# Reading the Binder Interface of a Flavin Reductase Like Domain

The target is the flavin reductase like domain-containing protein from a Gammaproteobacteria bacterium.

Target sequence: MDMIICRNMDPDPVNKEFLRAMRGITSTVTVLSARDGESKEAMTATSVASLSLDPPKMLVCINHEATIHNIMKEGLGFCINILSVGQEGLADVCSVKEREEQRFLEGSWSEFEGIPYNEESQSNMFCNCIKTIEHTTHTIYLGEIIKVFNQGSFKPLLYKDGNYLA

Starting binder sequence: SLAEDIEEIVRDVMDNGLDPGQVVNVLLVLLRAFLSPEDRKEMLDLFVEAVKKTGAPNAEEVVRMLKDAYEEFERAAQQ

Co-folded model of the target and the binder:
Amino acid sequence: MDMIICRNMDPDPVNKEFLRAMRGITSTVTVLSARDGESKEAMTATSVASLSLDPPKMLVCINHEATIHNIMKEGLGFCINILSVGQEGLADVCSVKEREEQRFLEGSWSEFEGIPYNEESQSNMFCNCIKTIEHTTHTIYLGEIIKVFNQGSFKPLLYKDGNYLA
Amino acid sequence: SLAEDIEEIVRDVMDNGLDPGQVVNVLLVLLRAFLSPEDRKEMLDLFVEAVKKTGAPNAEEVVRMLKDAYEEFERAAQQ
């Protein structure tokens, strides 16, 4: 039996959008974005994984030295922006601490229920942080998906061994 | 504890995920995040124990997949 449940089911709209976004997660470049009051943060991340389909859940792992770690907490909304090909500049800006002030100036940003997201990204997965697991230099955050935006075409930015893939 | 948290994650993936490869992908994501060999080995051991505790019919297969992925990761990391 094929263990990919969704190949034989017609899931509800949220699960369907989640599965489309998951096609881009393996070896994908993401930008995590969040806001807590006046503090708005973004960070390039490849440490993301899917956990479950129903309810749809994601895992992200964040280094304690990243400034977004300072605002991430249970109950906070955050977005996993799966970048599109052509967003290498955004990925670079969000990966360098010295360019923090440029992050929300790069590209087109909007908000969904107070959660910042990049409008040009392949997918935007909006999460509620439901659990934090602190261990050594990193904290693992679990997010339950509350909304997903997907582009019509599928052209995610990929990364392998220090290189963007075209 | 970390062990209990990993058990919860693994149980969730095994019960509600898409396929056995999903558990392996979660492990690999965490291995890439942790720099020390000791932290990475600890993570593998916690995942292996968590999968065994699920009692799932495919637990032995998933354990083998986890160990194979870890060995491949460690081999690549030394290069």

All structures and binding outcomes here are computed by a model; none has been measured.

## Helix 1 along the strands

What does Asp12 to Ile do to the affinity of the binder for the target?

Prediction: no discernible effect on affinity, so the starting design remains the incumbent. Asp12 sits on helix 1 and forms a salt bridge with the target's Lys57. Ile12 gives that up and packs on the target's Leu51 instead. A likely reading is that the greasy contact roughly pays for the lost charge pair.

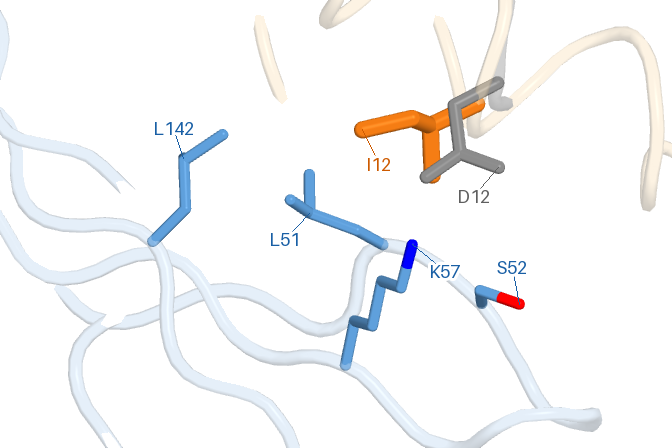
Asp12 to Ile, with the old side chain in gray, the new one in orange and target residues including Leu51 and Lys57 in blue. Each close-up shows one of several predicted models, with close polar atoms joined by dashes; only those that persist from model to model count as bonds in the text.

Is binding better after Leu2 to Val, or not?

Prediction: not better; it is worse, and the incumbent stays. Leu2, near the start of helix 1, packs on the target's His135. Val2 rests on the target's Ile133 instead. Val is the smaller side chain, which may be why the His135 contact is lost.

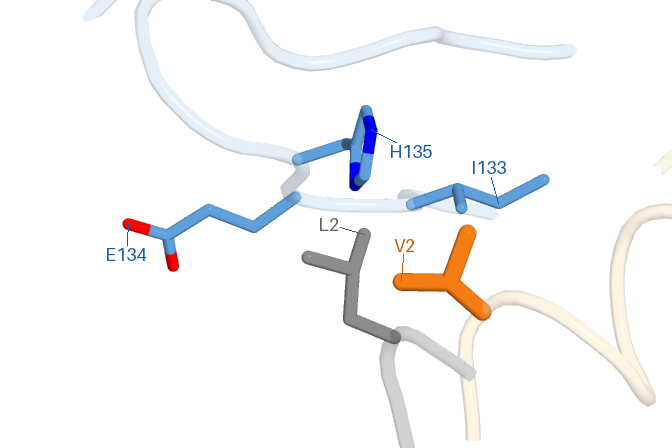
Leu2 to Val beside the target's Ile133, Glu134 and His135.

I'm tempted to drop the mutant combining Asp5 to Leu, Leu18 to Tyr and Phe34 to Leu. Would that mean missing a better binder?

Prediction: no, drop it; binding declines by a large margin. Asp5 loses its salt bridge with the target's Lys131, although Leu5 packs widely on Lys131, Ile133, Ile140 and Leu142. Tyr18 keeps Leu53 but loses the target's Leu19 and Met22, and Leu34 keeps His135 but loses His138. The lost charge pair may matter, but the three mutations come together and none can be blamed alone.

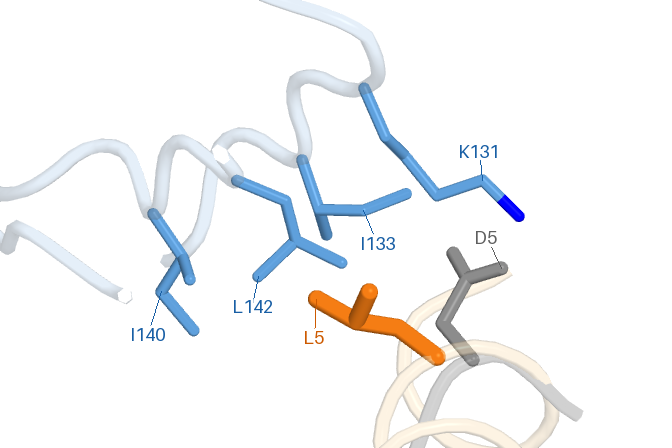
Asp5 to Leu beside the target's Lys131, Ile133, Ile140 and Leu142.

## The turn between helices 1 and 2

What does Gly17 to Phe do to the affinity of the binder for the target?

Prediction: affinity decreases, and by a lot. Gly17 lies in the turn after helix 1, only lightly touching the target. Phe17 packs on the target's Ser50, Leu51 and Leu53, yet the pose shifts: binder Leu18 loses Leu53, Gln22 loses its hydrogen bond to Ser50, and Leu30 loses Cys61. The bulk of Phe probably disturbs these neighbors more than its own contacts repay.

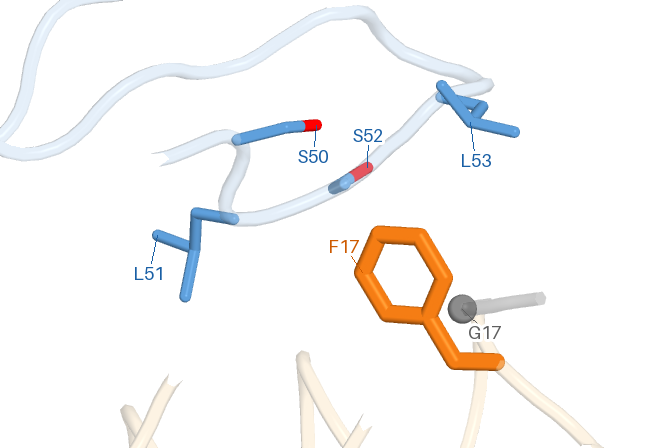
Gly17 to Phe beside the target's Ser50, Leu51, Ser52 and Leu53.

Is binding better after Glu8 to Arg, Leu18 to Glu and Leu30 to Ala together, or not?

Prediction: not better; it is far worse. In the incumbent, Glu8 forms a salt bridge with the target's Lys131, Leu18 packs on Leu19, Met22 and Leu53, and Leu30 packs on Cys61 and Ile140. The model finds no reliable pose for this mutant, so its new contacts cannot be read. Arg8 would bring positive charge towards Lys131, a plausible part of the problem, but the mutations are not separated.

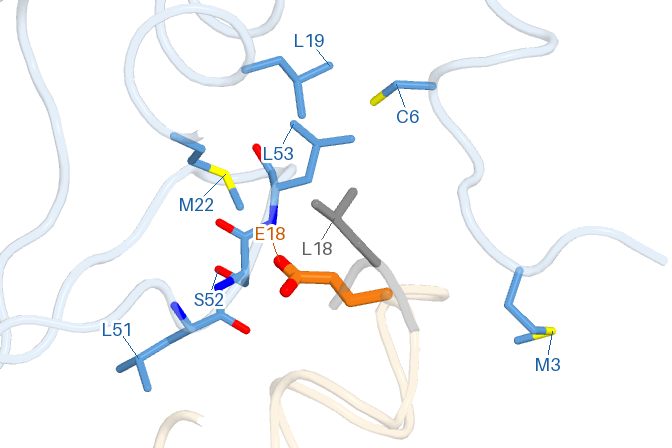
Leu18 to Glu beside target residues including Leu19, Met22 and Leu53.

I'm tempted to drop the mutant combining Leu2 to Met, Asn16 to Tyr and Leu30 to Tyr. Would that mean missing a better binder?

Prediction: no, drop it; binding is far worse. Leu2 packs on the target's His135, Asn16 pairs backbone to backbone with Leu53, and Leu30 packs on Cys61 and Ile140. Again no trustworthy pose emerges. Two added Tyr side chains may be too bulky here, but the contacts cannot confirm it.

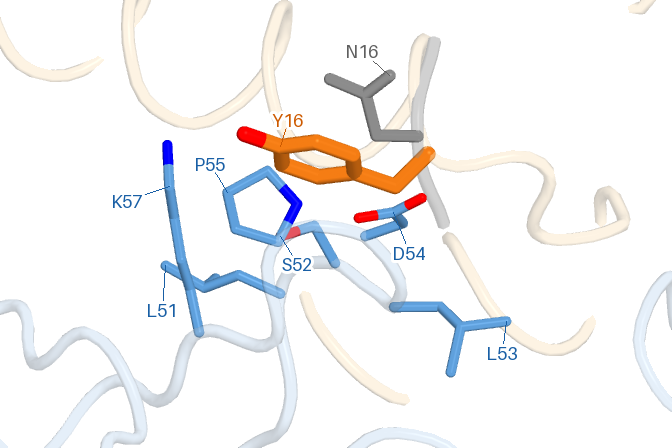
Asn16 to Tyr beside target residues including Leu51, Leu53 and Asp54.

## The loop after helix 2

What does Leu35 to Pro do to the affinity of the binder for the target?

Prediction: affinity increases, and Pro35 is carried forward in the new incumbent. Leu35 has no lasting contact with the target, and Pro35 only grazes Thr137 and His138. Next door, Phe34 gains packing on the target's Cys61. Proline's rigidity may help hold this loop, though the contacts alone do not prove it.

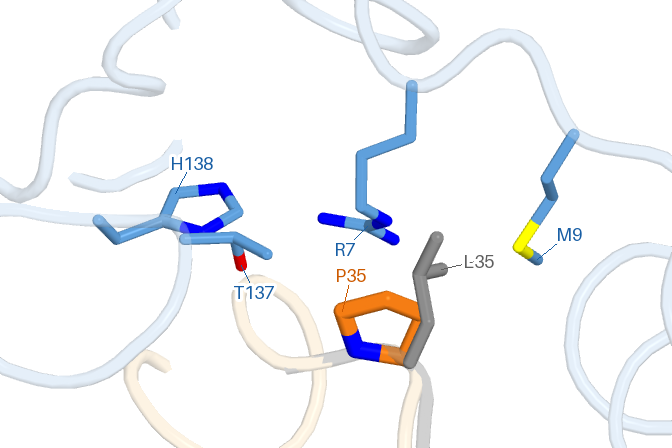
Leu35 to Pro beside target residues including Met9, Thr137 and His138.

## Helix 1 again

Is binding better after Val13 to Ala, or not?

Prediction: not better; unchanged, so Val13 stays. Val13 packs on the target's Leu51, which the smaller Ala13 hardly reaches. Binder Ile9 picks up Leu51, Leu59 and Ile133, while Val26 loses Leu51 and Leu30 loses Cys61. These gains and losses plausibly offset each other.

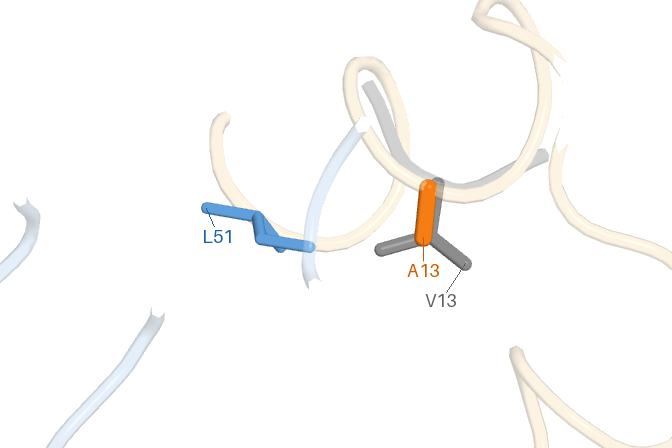
Val13 to Ala beside the target's Leu51.

I'm tempted to drop Asp5 to Glu. Would that mean missing a better binder?

Prediction: no, it binds about the same, and the incumbent keeps Asp5. Both side chains form a salt bridge with the target's Lys131 and pack on Ile133. The shared negative charge is the likely reason the swap is tolerated.

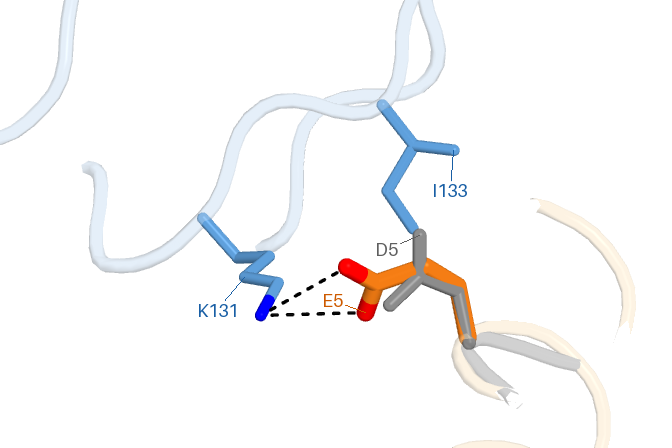
Asp5 to Glu beside the target's Lys131 and Ile133.

## Helix 2 and its neighbors

What does Arg32 to Lys do to the affinity of the binder for the target?

Prediction: no discernible effect, so Arg32 stays. Arg32, on helix 2, makes no lasting contact in this incumbent. Lys32 packs on the target's Ile25 and hydrogen-bonds to Ser27, but these additions bring no predicted gain, and the contacts do not explain why.

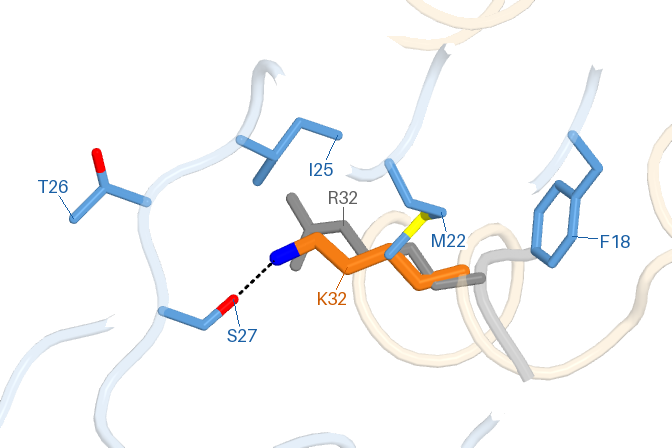
Arg32 to Lys beside target residues including Met22, Ile25 and Ser27.

Is binding better after Asp5 to Ile, Asn25 to Leu and Phe34 to Gln together, or not?

Prediction: not better; it is far worse. The binder takes up a different pose. Ile5 leaves Lys131 and Ile133 for the target's Leu19, Leu25 gains Thr26 and Ala49, and Gln34 loses the packing Phe34 had on Cys61, His135 and His138. Losing both a charge and an aromatic ring is a reasonable suspect, but the blame cannot be divided.

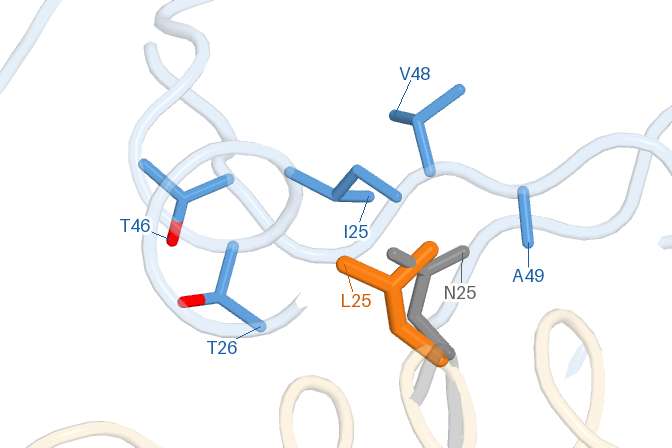
Asn25 to Leu beside target residues including Thr26, Val48 and Ala49.

I'm tempted to drop the mutant combining Asp12 to Ile, Arg32 to Lys and Ala77 to Leu. Would that mean missing a better binder?

Prediction: no, it binds about the same, and none of the three is kept. Ile12 again trades the Lys57 salt bridge for packing on the target's Leu51. Lys32 only brushes Ser27, and residue 77, on helix 4, makes no lasting contact either way. Asn16 also loses its backbone pairing with Leu53, so the new packing may simply be offset.

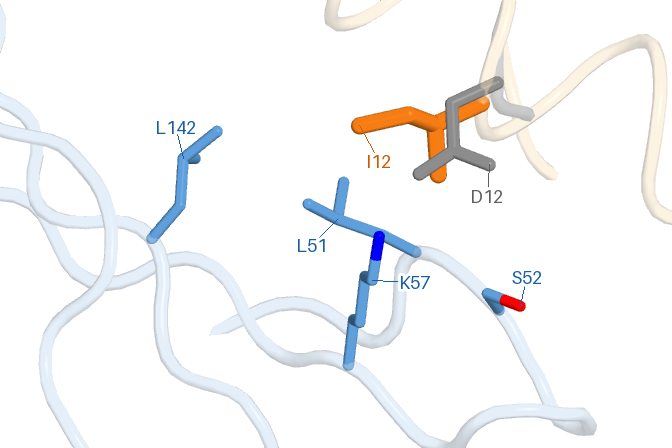
Asp12 to Ile, in the mutant with Lys32 and Leu77, beside target residues including Leu51 and Lys57.

## Helix 1 and the loops flanking helix 2

What do Asp12 to Ile, Val13 to Ala and Asn16 to Gly together do to the affinity of the binder for the target?

Prediction: affinity increases, and all three join Pro35 in the new incumbent. Ile12 replaces the Lys57 salt bridge with packing on the target's Leu51, and Ala13 barely meets Leu51. Gly16 pairs through its backbone with both Leu53 and Asp54, where Asn16 reached only Leu53. Ile9 also gains Leu59 and Ile133. The first two mutations were each neutral alone; Asn16 to Gly was never tested alone, so the gain may come from it or from the combination.

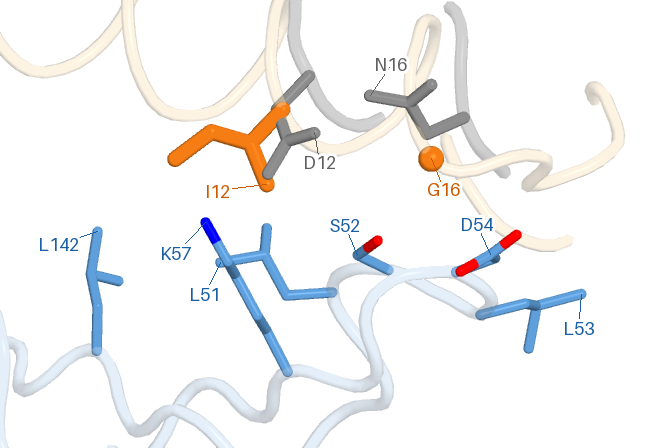
Asn16 to Gly and Asp12 to Ile beside target residues including Leu51, Leu53, Asp54 and Lys57.

Is binding better after Ile9 to Val, Ile12 to Leu and Phe34 to Lys together, or not?

Prediction: not better; it is worse. Val9 keeps the target's Leu142 but loses Leu59 and Ile133. Leu12 holds Leu51 and adds Lys57. Lys34 hydrogen-bonds to His135 and Thr136, but gives up Phe34's packing on Cys61, His138 and Ile140. The new polar contacts probably do not repay the lost greasy ones, though no single mutation is isolated.

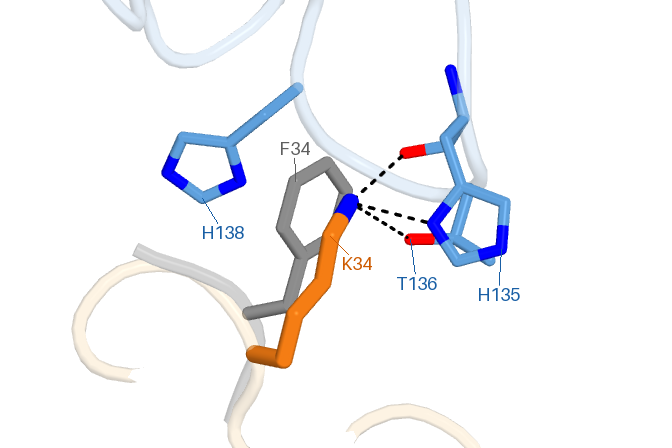
Phe34 to Lys beside the target's His135, Thr136 and His138.

I'm tempted to drop the mutant combining Leu18 to Thr, Arg32 to Ile and Phe34 to Tyr. Would that mean missing a better binder?

Prediction: no, drop it; binding is far worse. Thr18 loses Leu18's packing on the target's Leu51, Ser52 and Leu53, and Ile32 loses Arg32's packing on Met22 and Ile25. Tyr34 keeps His135 and His138 but loses Cys61 and Ile140. Gly16's backbone pairing vanishes too. Smaller, more polar Thr18 is one plausible contributor among the three.

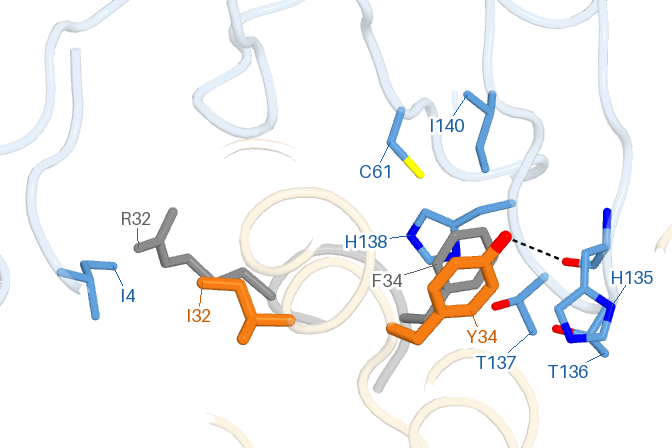
Phe34 to Tyr and Arg32 to Ile beside target residues including Cys61, His135, His138 and Ile140.

What does Glu4 to Asp do to the affinity of the binder for the target?

Prediction: no discernible effect, and Glu4 stays. Neither side chain has a lasting contact with the target, and the negative charge is kept. Arg32 loses Met22 and Ile25, and Pro35 loses Phe18, without a visible penalty; the contacts do not explain that.

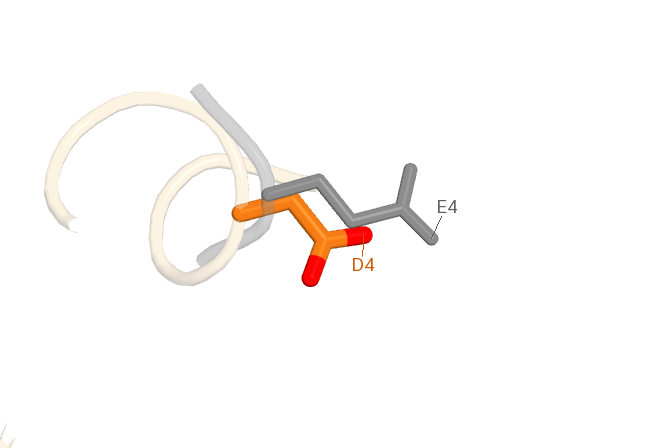
Glu4 to Asp, with no target residue close enough to be drawn.

## What this target wants from a binder

The overall best design carries Asp12 to Ile, Val13 to Ala, Asn16 to Gly and Leu35 to Pro, and is predicted to bind better than the start.

Final binder sequence: SLAEDIEEIVRIAMDGGLDPGQVVNVLLVLLRAFPSPEDRKEMLDLFVEAVKKTGAPNAEEVVRMLKDAYEEFERAAQQ

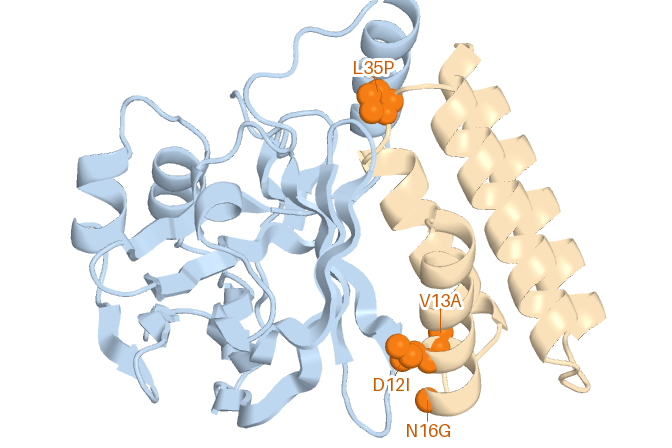
The whole final complex, with the target in pale blue, the binder in pale orange and the side chains that differ from the start as orange spheres.

The predictions favor an acid at position 5, facing the target's Lys131: Asp and Glu rank alike, while both mutants with a greasy residue there do far worse, always alongside other mutations. Glu8 meets the same lysine, and reversing its charge appears only in a failed combination.

Position 2 favors Leu against His135; Val is worse. Position 12 accepts Asp or Ile, and position 13 accepts Val or Ala. At 16, Gly belongs to a winning combination, while bulky Tyr belongs to a losing one. Position 17 should stay Gly, since Phe alone is strongly unfavorable.

Leu18 and Leu30 offer greasy packing, and every mutant that replaces either fares far worse, though never in isolation. Phe34 packs among Cys61, His135, His138 and Ile140; Leu, Gln, Lys and Tyr there all sit in losing combinations. Pro is favored at 35. Position 32 tolerates Arg or Lys.

The predictions therefore favor keeping negative charge near Lys131, greasy side chains over the strands and an aromatic ring by the histidines, while avoiding bulk in the turn after helix 1. New contacts alone are a poor guide: Phe17 gains several and still loses.